# Nanobody design against a Flavobacterium DUF7793 protein

The target was a Flavobacterium protein containing DUF7793, a domain of unknown function. Its binding site combined a hydrophobic helical face with neighbouring strands and loops, bordered by basic residues.

Target sequence: MTELENEFIRFWIVDGILYSKFKREVNFDLDIIKKLIETRHAISNNVNQYWCYDVKEANEFPKECRDYADIHGQDFLFACALVINSHIQKFLFNTFLKLKKSKIPFQAFTDNEKAMEWLMEIKAKNES

Starting nanobody: QVQLQESGGGLVQAGGSLRLSCTTSGLTSSNALLSWFRQAPGEEREFVGAILRSGDFTDYADSVKGRFTISRDNAKNTFYLQMNSLKTEDTAVYYCAAVEDALGFGRGRPIYWGQGTQVTVSS

Computed backbone of the complex, before any changes:
């Protein structure tokens, strides 16, 4: 399975990278994050992914959703590149992750091409 | 309610030093990220560096590494930016900022800002 979508997000796999894009603006709540994770796990099919996660259409990510994602959202991932709108939030997020030494390679970008390049570098290193 | 106030800005000659202070109130998370940004005329606000409220871990923009040092005194609810070897391109309004929970990307994660303090580096 190389493509899967639900009512608010589409996932697809190209050249070993898992991509996603929201189909419209989304305000996260517990139902949305659960459905997102279920759909990502379904297309992953027990295979760890390099995820290019475009969240430019996501407006809210409240604490309960972050807590749920911390517990359930990292399964089946080698790395995640988060693509966001705000260059200020990018620096704050990346600084926090660097200082907390996150468990998997996880980094924010404001440029889809740079996110893809970063994921391909990790993939090449892991598979060499 | 989180509030931040900068002090210590001023005029300094190139090669000189200056220390900025940011007094905080209302922060409750030990995972709060305390940071400095700056904005030169006609430019967007840029990241200078940050420190975790609960530790000595710091990170800096490449343009200031080795010249600027961030430190904190949690007993005084204050964090600092020590600026050494100042250059004219360091001229800007400096802002302190805080995020109570930096693990988020939604618009519901407010960044709290100080009012800014002017730093002017003359040649």
């Amino acid at each position: 399975m190389t493509e899967l979508e639900n009512e608010f997000i589409r996932f697809w796999i190209v050249d070993g990278i898992l991509y996603s894009k929201f189909k419209r603006e989304v305000n996260f709540d517990l139902d949305i994050i659960k459905k997102l994770i279920e759909t990502r796990h379904a297309i992953s099919n027990n295979v760890n992914q390099y995820w290019c996660y475009d969240v430019k259409e996501a407006n809210e990510f409240p604490k309960e959703c972050r807590d749920y994602a911390d517990i359930h959202g990292q399964d089946f991932l080698f790395a995640c590149a988060l693509v966001i709108n705000s260059h200020i939030q990018k620096f704050l997020f990346n600084t926090f992750l660097k200082l907390k030494k996150s468990k998997i390679p996880f980094q924010a970008f404001t440029d889809n091409e740079k996110a893809m390049e970063w994921l391909m570098e990790i993939k090449a290193k892991n598979e060499s | 309610q989180v509030q931040l106030q900068e002090s210590g800005g001023g005029l300094v000659q190139a090669g000189g030093s200056l220390r900025l202070s940011c007094t905080t109130s209302g922060l409750t998370s030990s995972n709060a990220l305390l940071s400095w940004f700056r904005q030169a005329p006609g430019e967007e606000r840029e990241f200078v560096g940050a420190i975790l409220r609960s530790g000595d871990f710091t990170d800096y923009a490449d343009s200031v590494k080795g010249r600027f040092t961030i430190s904190r005194d949690n007993a005084k609810n204050t964090f600092y930016l020590q600026m050494n070897s100042l250059k004219t391109e360091d001229t800007a309004v400096y802002y302190c900022a805080a995020v109570e929970d930096a693990l988020g990307f939604g618009r519901g994660r407010p960044i709290y800002w100080g009012q800014g303090t002017q730093v002017t580096v003359s040649s």

Numbering runs sequentially along each chain and follows no antibody scheme. Initially, the nanobody's framework and all three CDR loops met the target helix spanning I88 to L99, while CDR3 also reached a patch around target F28, V55 and F61.

All structures and effects described here came from computation, with no experimental measurement. Each step applied several nanobody mutations together to the running best, so individual contributions could only be inferred.

## Step 1: N31→G/A50→I/L103→S

These mutations were predicted to diminish binding sharply and were discarded. Binder N31 and L103 had both rested against target F96, with N31 also hydrogen bonding to target K100; binder A50 had only grazed the helix. The variant could not be placed reliably, but uncovering the aromatic ring was a plausible cost.

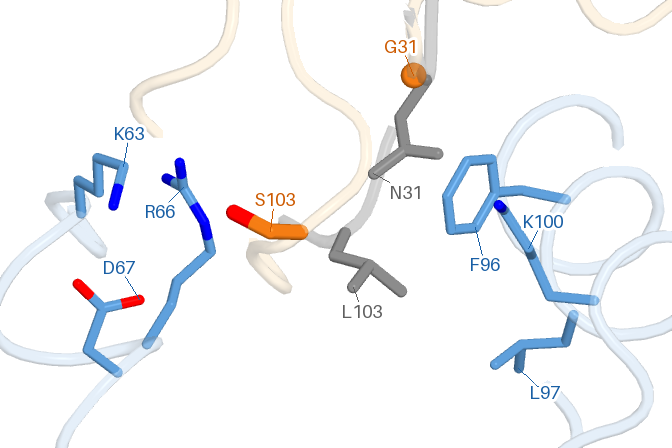
L103→S and N31→G laid onto the earlier pose, with old side chains gray, new ones orange and target residues, including R66, F96 and K100, blue. Dashes in these pictures mark polar contacts in a single prediction; the text goes by what most predictions agree on, which may be fewer bonds.

## Step 2: N31→I/G104→L/G108→Y

The modelled interface deteriorated, and the starting design stayed. Binder L104 reached target L92, F93 and F96, and binder Y108 met target N59. However, I31 kept neither of the asparagine's contacts, and binder L52, A102 and F105 each lost packing. The added bulk may have unsettled the existing fit.

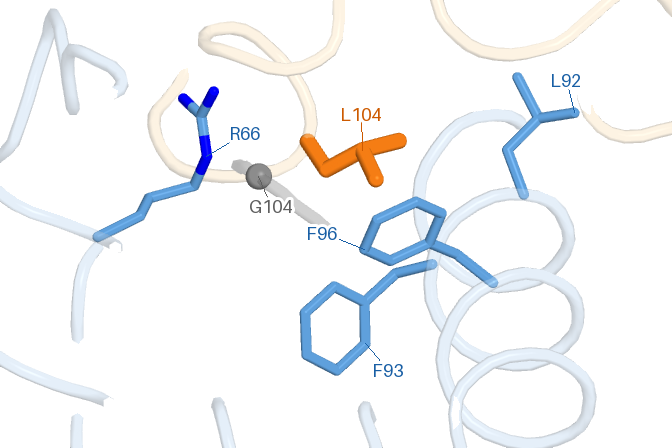
G104→L beside target R66, L92, F93 and F96.

## Step 3: L52→W/D59→L/G108→N

This set was expected to reduce affinity greatly and was dropped. Binder L52 had lain against target F96, L99 and K100, and binder D59 had formed a salt bridge with target K98. Tryptophan may have been too large there, though no dependable pose emerged to show it.

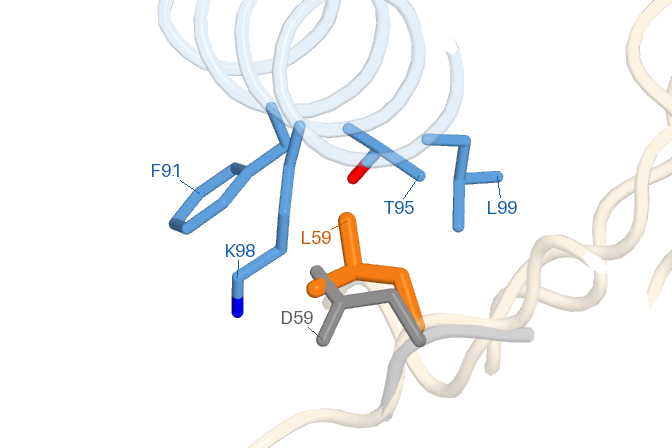
D59→L laid onto the earlier pose near target F91, T95, K98 and L99.

## Step 4: S54→N/F105→Y/I111→V

Predicted binding diminished, leaving the running best unchanged. Binder F105 had nestled among target F28, V55, F61 and L82, whereas tyrosine only skimmed that patch, perhaps because its hydroxyl suited the nonpolar surroundings poorly. Binder V111 kept the isoleucine's partners, and position 54 had no lasting contact in either form.

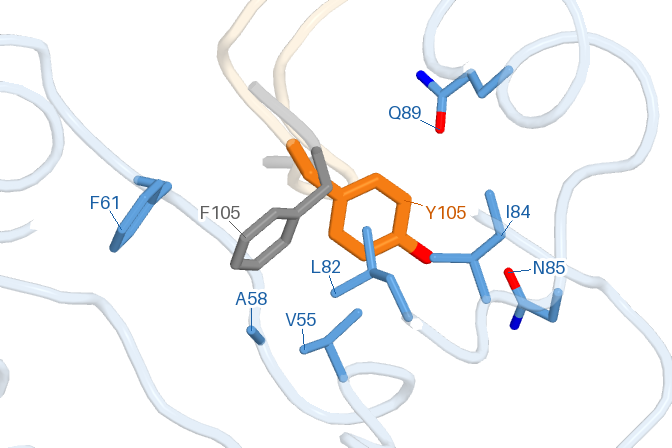
F105→Y near target V55, A58, F61 and L82.

## Step 5: S35→T/F57→R/R107→P

The modelled interface improved, making this variant the running best. The pose shifted, and binder P107 covered target F28, V55, A58, N59 and F61, where arginine had engaged only N59. A compact nonpolar ring probably suited this largely hydrophobic patch.

Binder R57 retained packing against target L99 and added hydrogen bonds to the K98 and L99 backbone, at a helix end where free carbonyls typically welcome donors. Binder T35 remained marginal. The gain came despite losing the salt bridge between binder D101 and target R66.

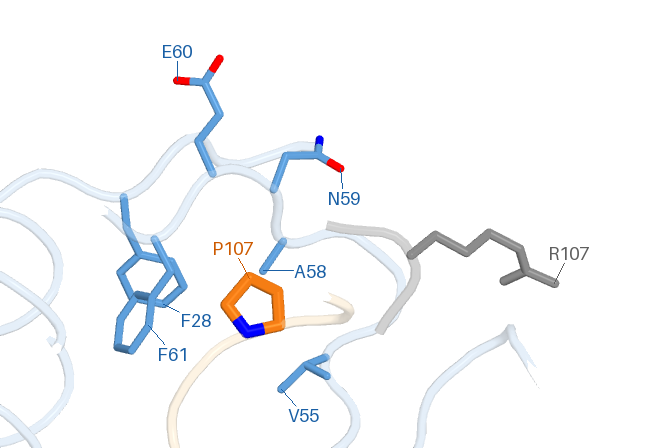
R107→P with target F28, V55, A58, N59 and F61, the old binder laid onto the new pose.

## Step 6: L33→W/T58→D/E100→D

Expected affinity fell steeply, so none of these was kept. Binder L33 had fitted against target L92, T95 and F96, binder E100 had paired with target R66, and binder T58 had been peripheral. Crowding by tryptophan and the shorter reach of aspartate were possible causes, but the variant's placement was too uncertain to tell.

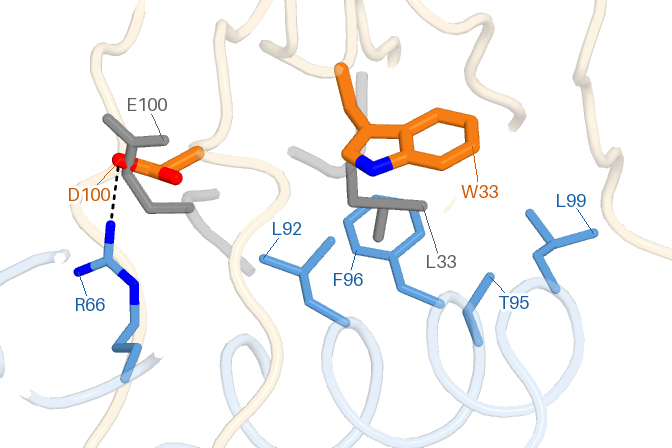
L33→W and E100→D with target R66, L92, T95 and F96.

## Step 7: D59→K/G108→P/R109→G

This combination was predicted to boost binding and was carried forward. Binder P108 settled against target L82, I84 and Q89, where glycine had offered little, and may also have stiffened the loop. Binder G109 preserved a backbone hydrogen bond to target Q89, which required no side chain, while binder A102 gained target F93 and F96. Binder K59 gave up the salt bridge to target K98, a loss the combination tolerated.

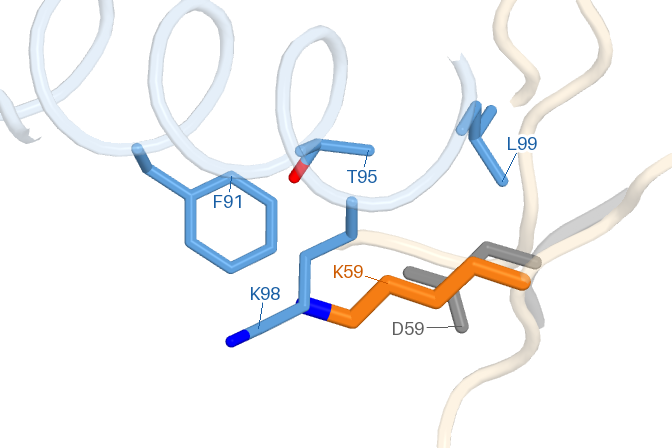
D59→K beside target F91, T95, K98 and L99.

## Step 8: S29→D/G104→I/P108→T

The modelled interface deteriorated markedly, and the step 7 design stood. Binder T108 hydrogen bonded to target Q89 but left target L82 and I84. Binder I104 found target Q74 and F106, while D29 hardly engaged. Binder N31 and A102 both lost target F96, suggesting that the salt bridges gained elsewhere could not replace hydrophobic packing.

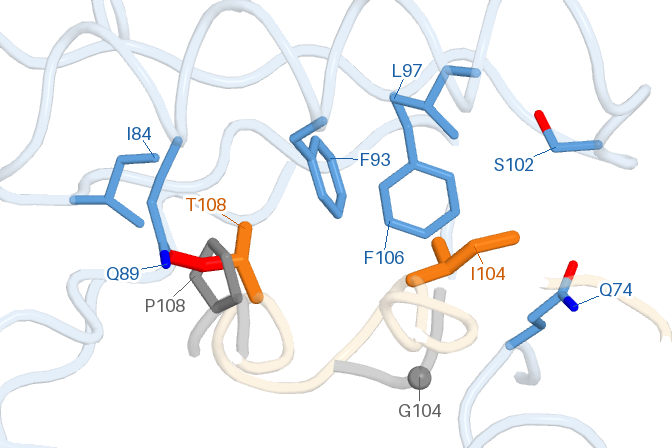
P108→T and G104→I among target Q74, I84, Q89, F93 and F106.

## Step 9: A102→F/G106→Y/P108→W

These aromatics were expected to reduce affinity substantially and were rejected. Binder Y106 reached a broad surface including target W51 and Y53 and hydrogen bonded to target R40. Binder W108 kept the proline's partners, while F102 exchanged target F96 for R66. The mostly richer contacts did not explain the result.

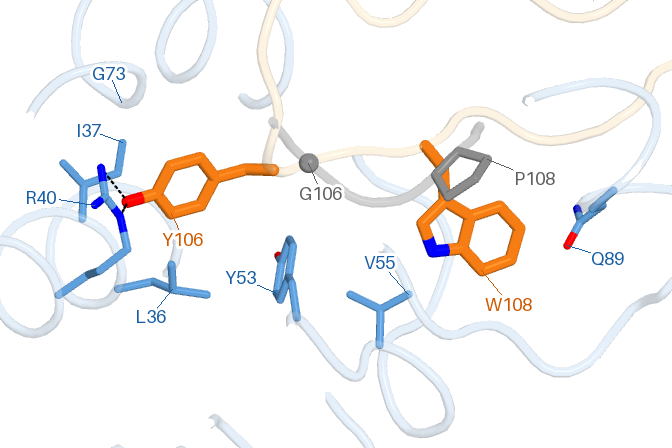
G106→Y and P108→W near target R40, Y53, V55 and Q89, the old binder laid onto the new pose.

## Step 10: R57→L/G106→F/P107→L

Binding was predicted to diminish, so the running best held. Binder L57 still touched target L99 but could not donate arginine's hydrogen bond to the target K98 backbone. Binder L107 lost target F28 and N59. New packing by binder F106 against target W51, Y53 and G73 apparently did not compensate.

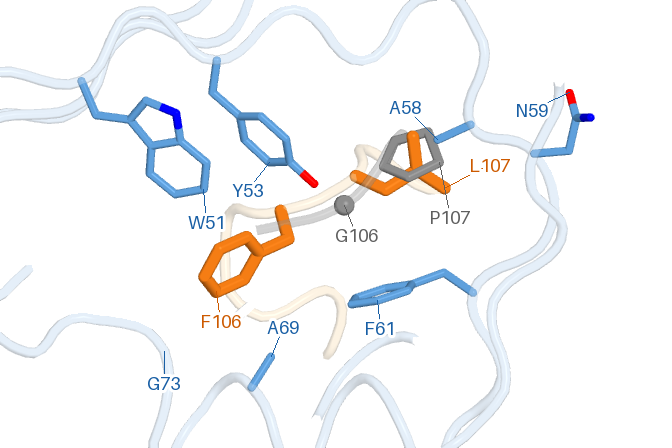
G106→F and P107→L beside target W51, Y53, A58 and F61.

## Step 11: L33→I/L52→G/R57→I

Here the modelled interface deteriorated, and the variant was set aside. Binder I33 held target F96 but lost L92 and T95, while binder G52 had no side chain to continue the leucine's packing. Binder I57 reached target F96 at the cost of its hydrogen bond. Thinner coverage of the helix was a likely cause.

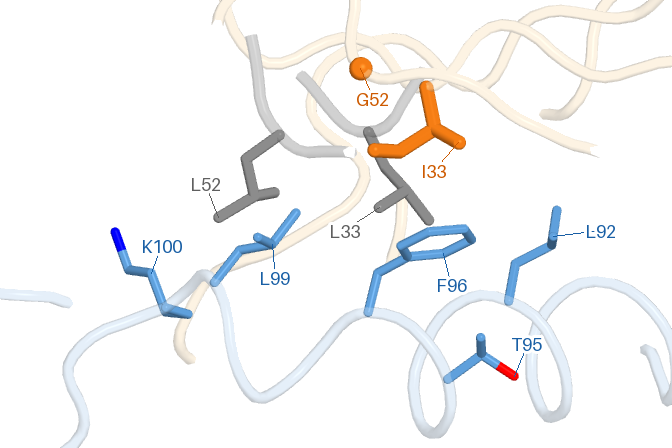
L33→I and L52→G along target L92, T95, F96, L99 and K100.

## Step 12: N31→Q/L33→P/D101→E

A large reduction in affinity was expected, and these mutations went no further. Binder Q31 and P33 retained only target F96, and binder E101 lacked the aspartate's backbone hydrogen bond to target R66. Proline may have distorted the end of CDR1, since nearby binder L52 also lost packing.

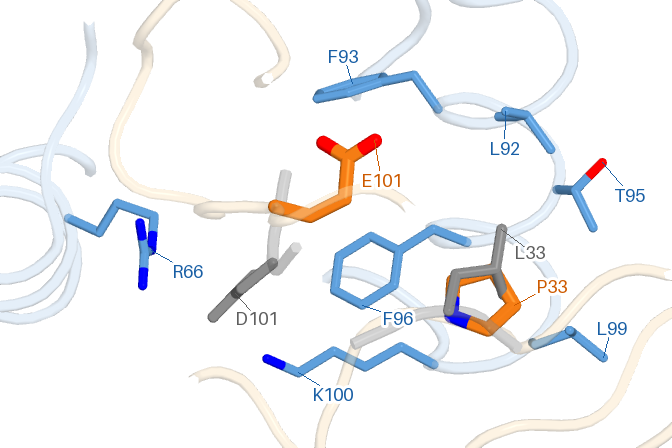
L33→P and D101→E with target R66, L92, T95 and F96.

## Step 13: L103→Y/G106→I/I111→N

Predicted binding diminished severely, leaving the step 7 design in place. Binder L103 had contacted target F96 and F106, and binder I111 had covered target I88, Q89 and L92. No trustworthy pose resulted, so added polarity at these sites and crowding at binder position 106 remained conjectures.

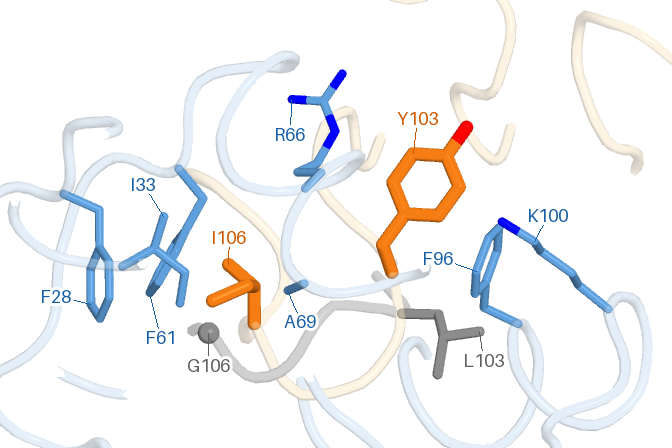
L103→Y and G106→I laid onto the earlier pose near target F61, R66, A69 and F96.

## Step 14: L103→W/F105→Q/I111→M

The modelled interface deteriorated strongly, and this set was also dropped. Binder F105 had by now occupied a pocket including target L77, C80 and F106. Glutamine lost those residues, although it kept the backbone hydrogen bond to target Y53. Binder M111 and G109 both lost target Q89. Binder W103 gained contacts, including a hydrogen bond to target D70, seemingly too little to offset the losses.

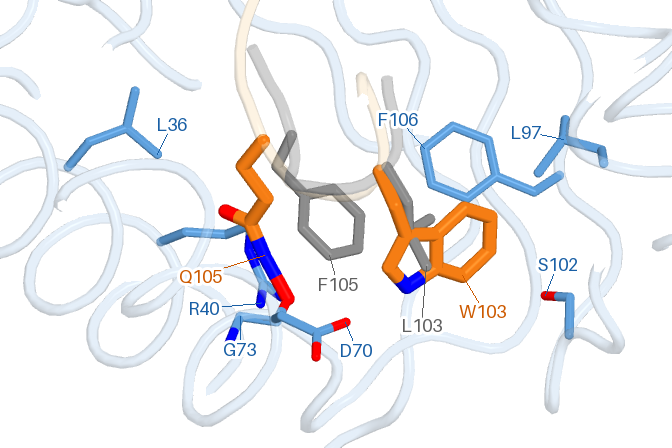
F105→Q and L103→W among target D70, G73, L97 and F106.

## Step 15: L52→I/E100→R/I111→V

These mutations were expected to enhance affinity and were adopted. Binder I52 preserved packing against target F96, L99 and K100, and binder R100 made no persistent contact. Binder V111 kept target I88 and L92 but released Q89, which gained a backbone hydrogen bond from binder P108. Some packing was lost elsewhere, so the contacts offered no clear explanation.

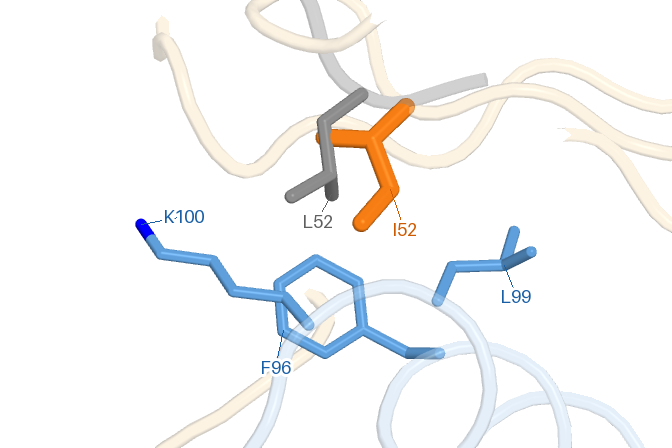
L52→I against target F96, L99 and K100.

## The resulting design

The step 15 design was the best overall, with a confidently modelled interface and far better predicted binding than the start. It carried S35→T/L52→I/F57→R/D59→K/E100→R/R107→P/G108→P/R109→G/I111→V.

Final nanobody: QVQLQESGGGLVQAGGSLRLSCTTSGLTSSNALLTWFRQAPGEEREFVGAIIRSGDRTKYADSVKGRFTISRDNAKNTFYLQMNSLKTEDTAVYYCAAVRDALGFGPPGPVYWGQGTQVTVSS

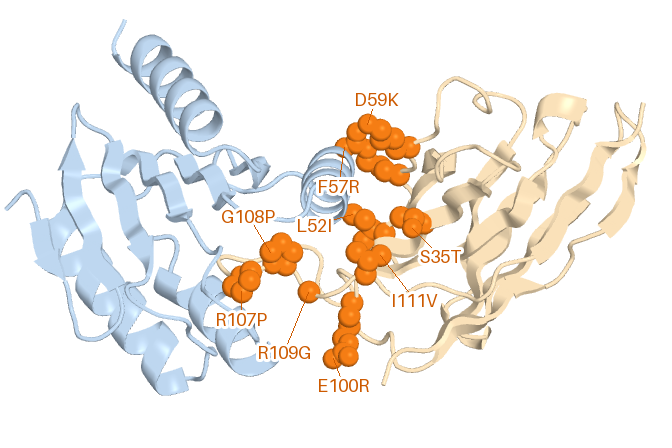
The final complex, with the target pale blue, the binder pale orange and side chains differing from the start as orange spheres.

## What this target wants from a binder

The predictions favored hydrophobic coverage of target I88, F91, L92 and F96, supplied by binder framework F37 and F47, leucines at 33 and 103, and medium or small aliphatic residues at 52 and 111. At the helix end, they favored binder N31 and R57, polar side chains able to hydrogen bond.

In CDR3, the preferred designs placed F105 against target L77, C80 and F106, P107 on the target F28/V55/F61 patch, and P108 against target L82 and I84. Backbone hydrogen bonds to target Y53, R66 and Q89 supported this loop, whereas extra salt bridges did not reliably accompany better predicted binding.

Although no mutation was tested alone, the predictions argued against replacing binder L33 or L103, making position 105 more polar, putting glycine or tryptophan at 52, or enlarging G104 and G106, even when the larger side chain touched more of the target.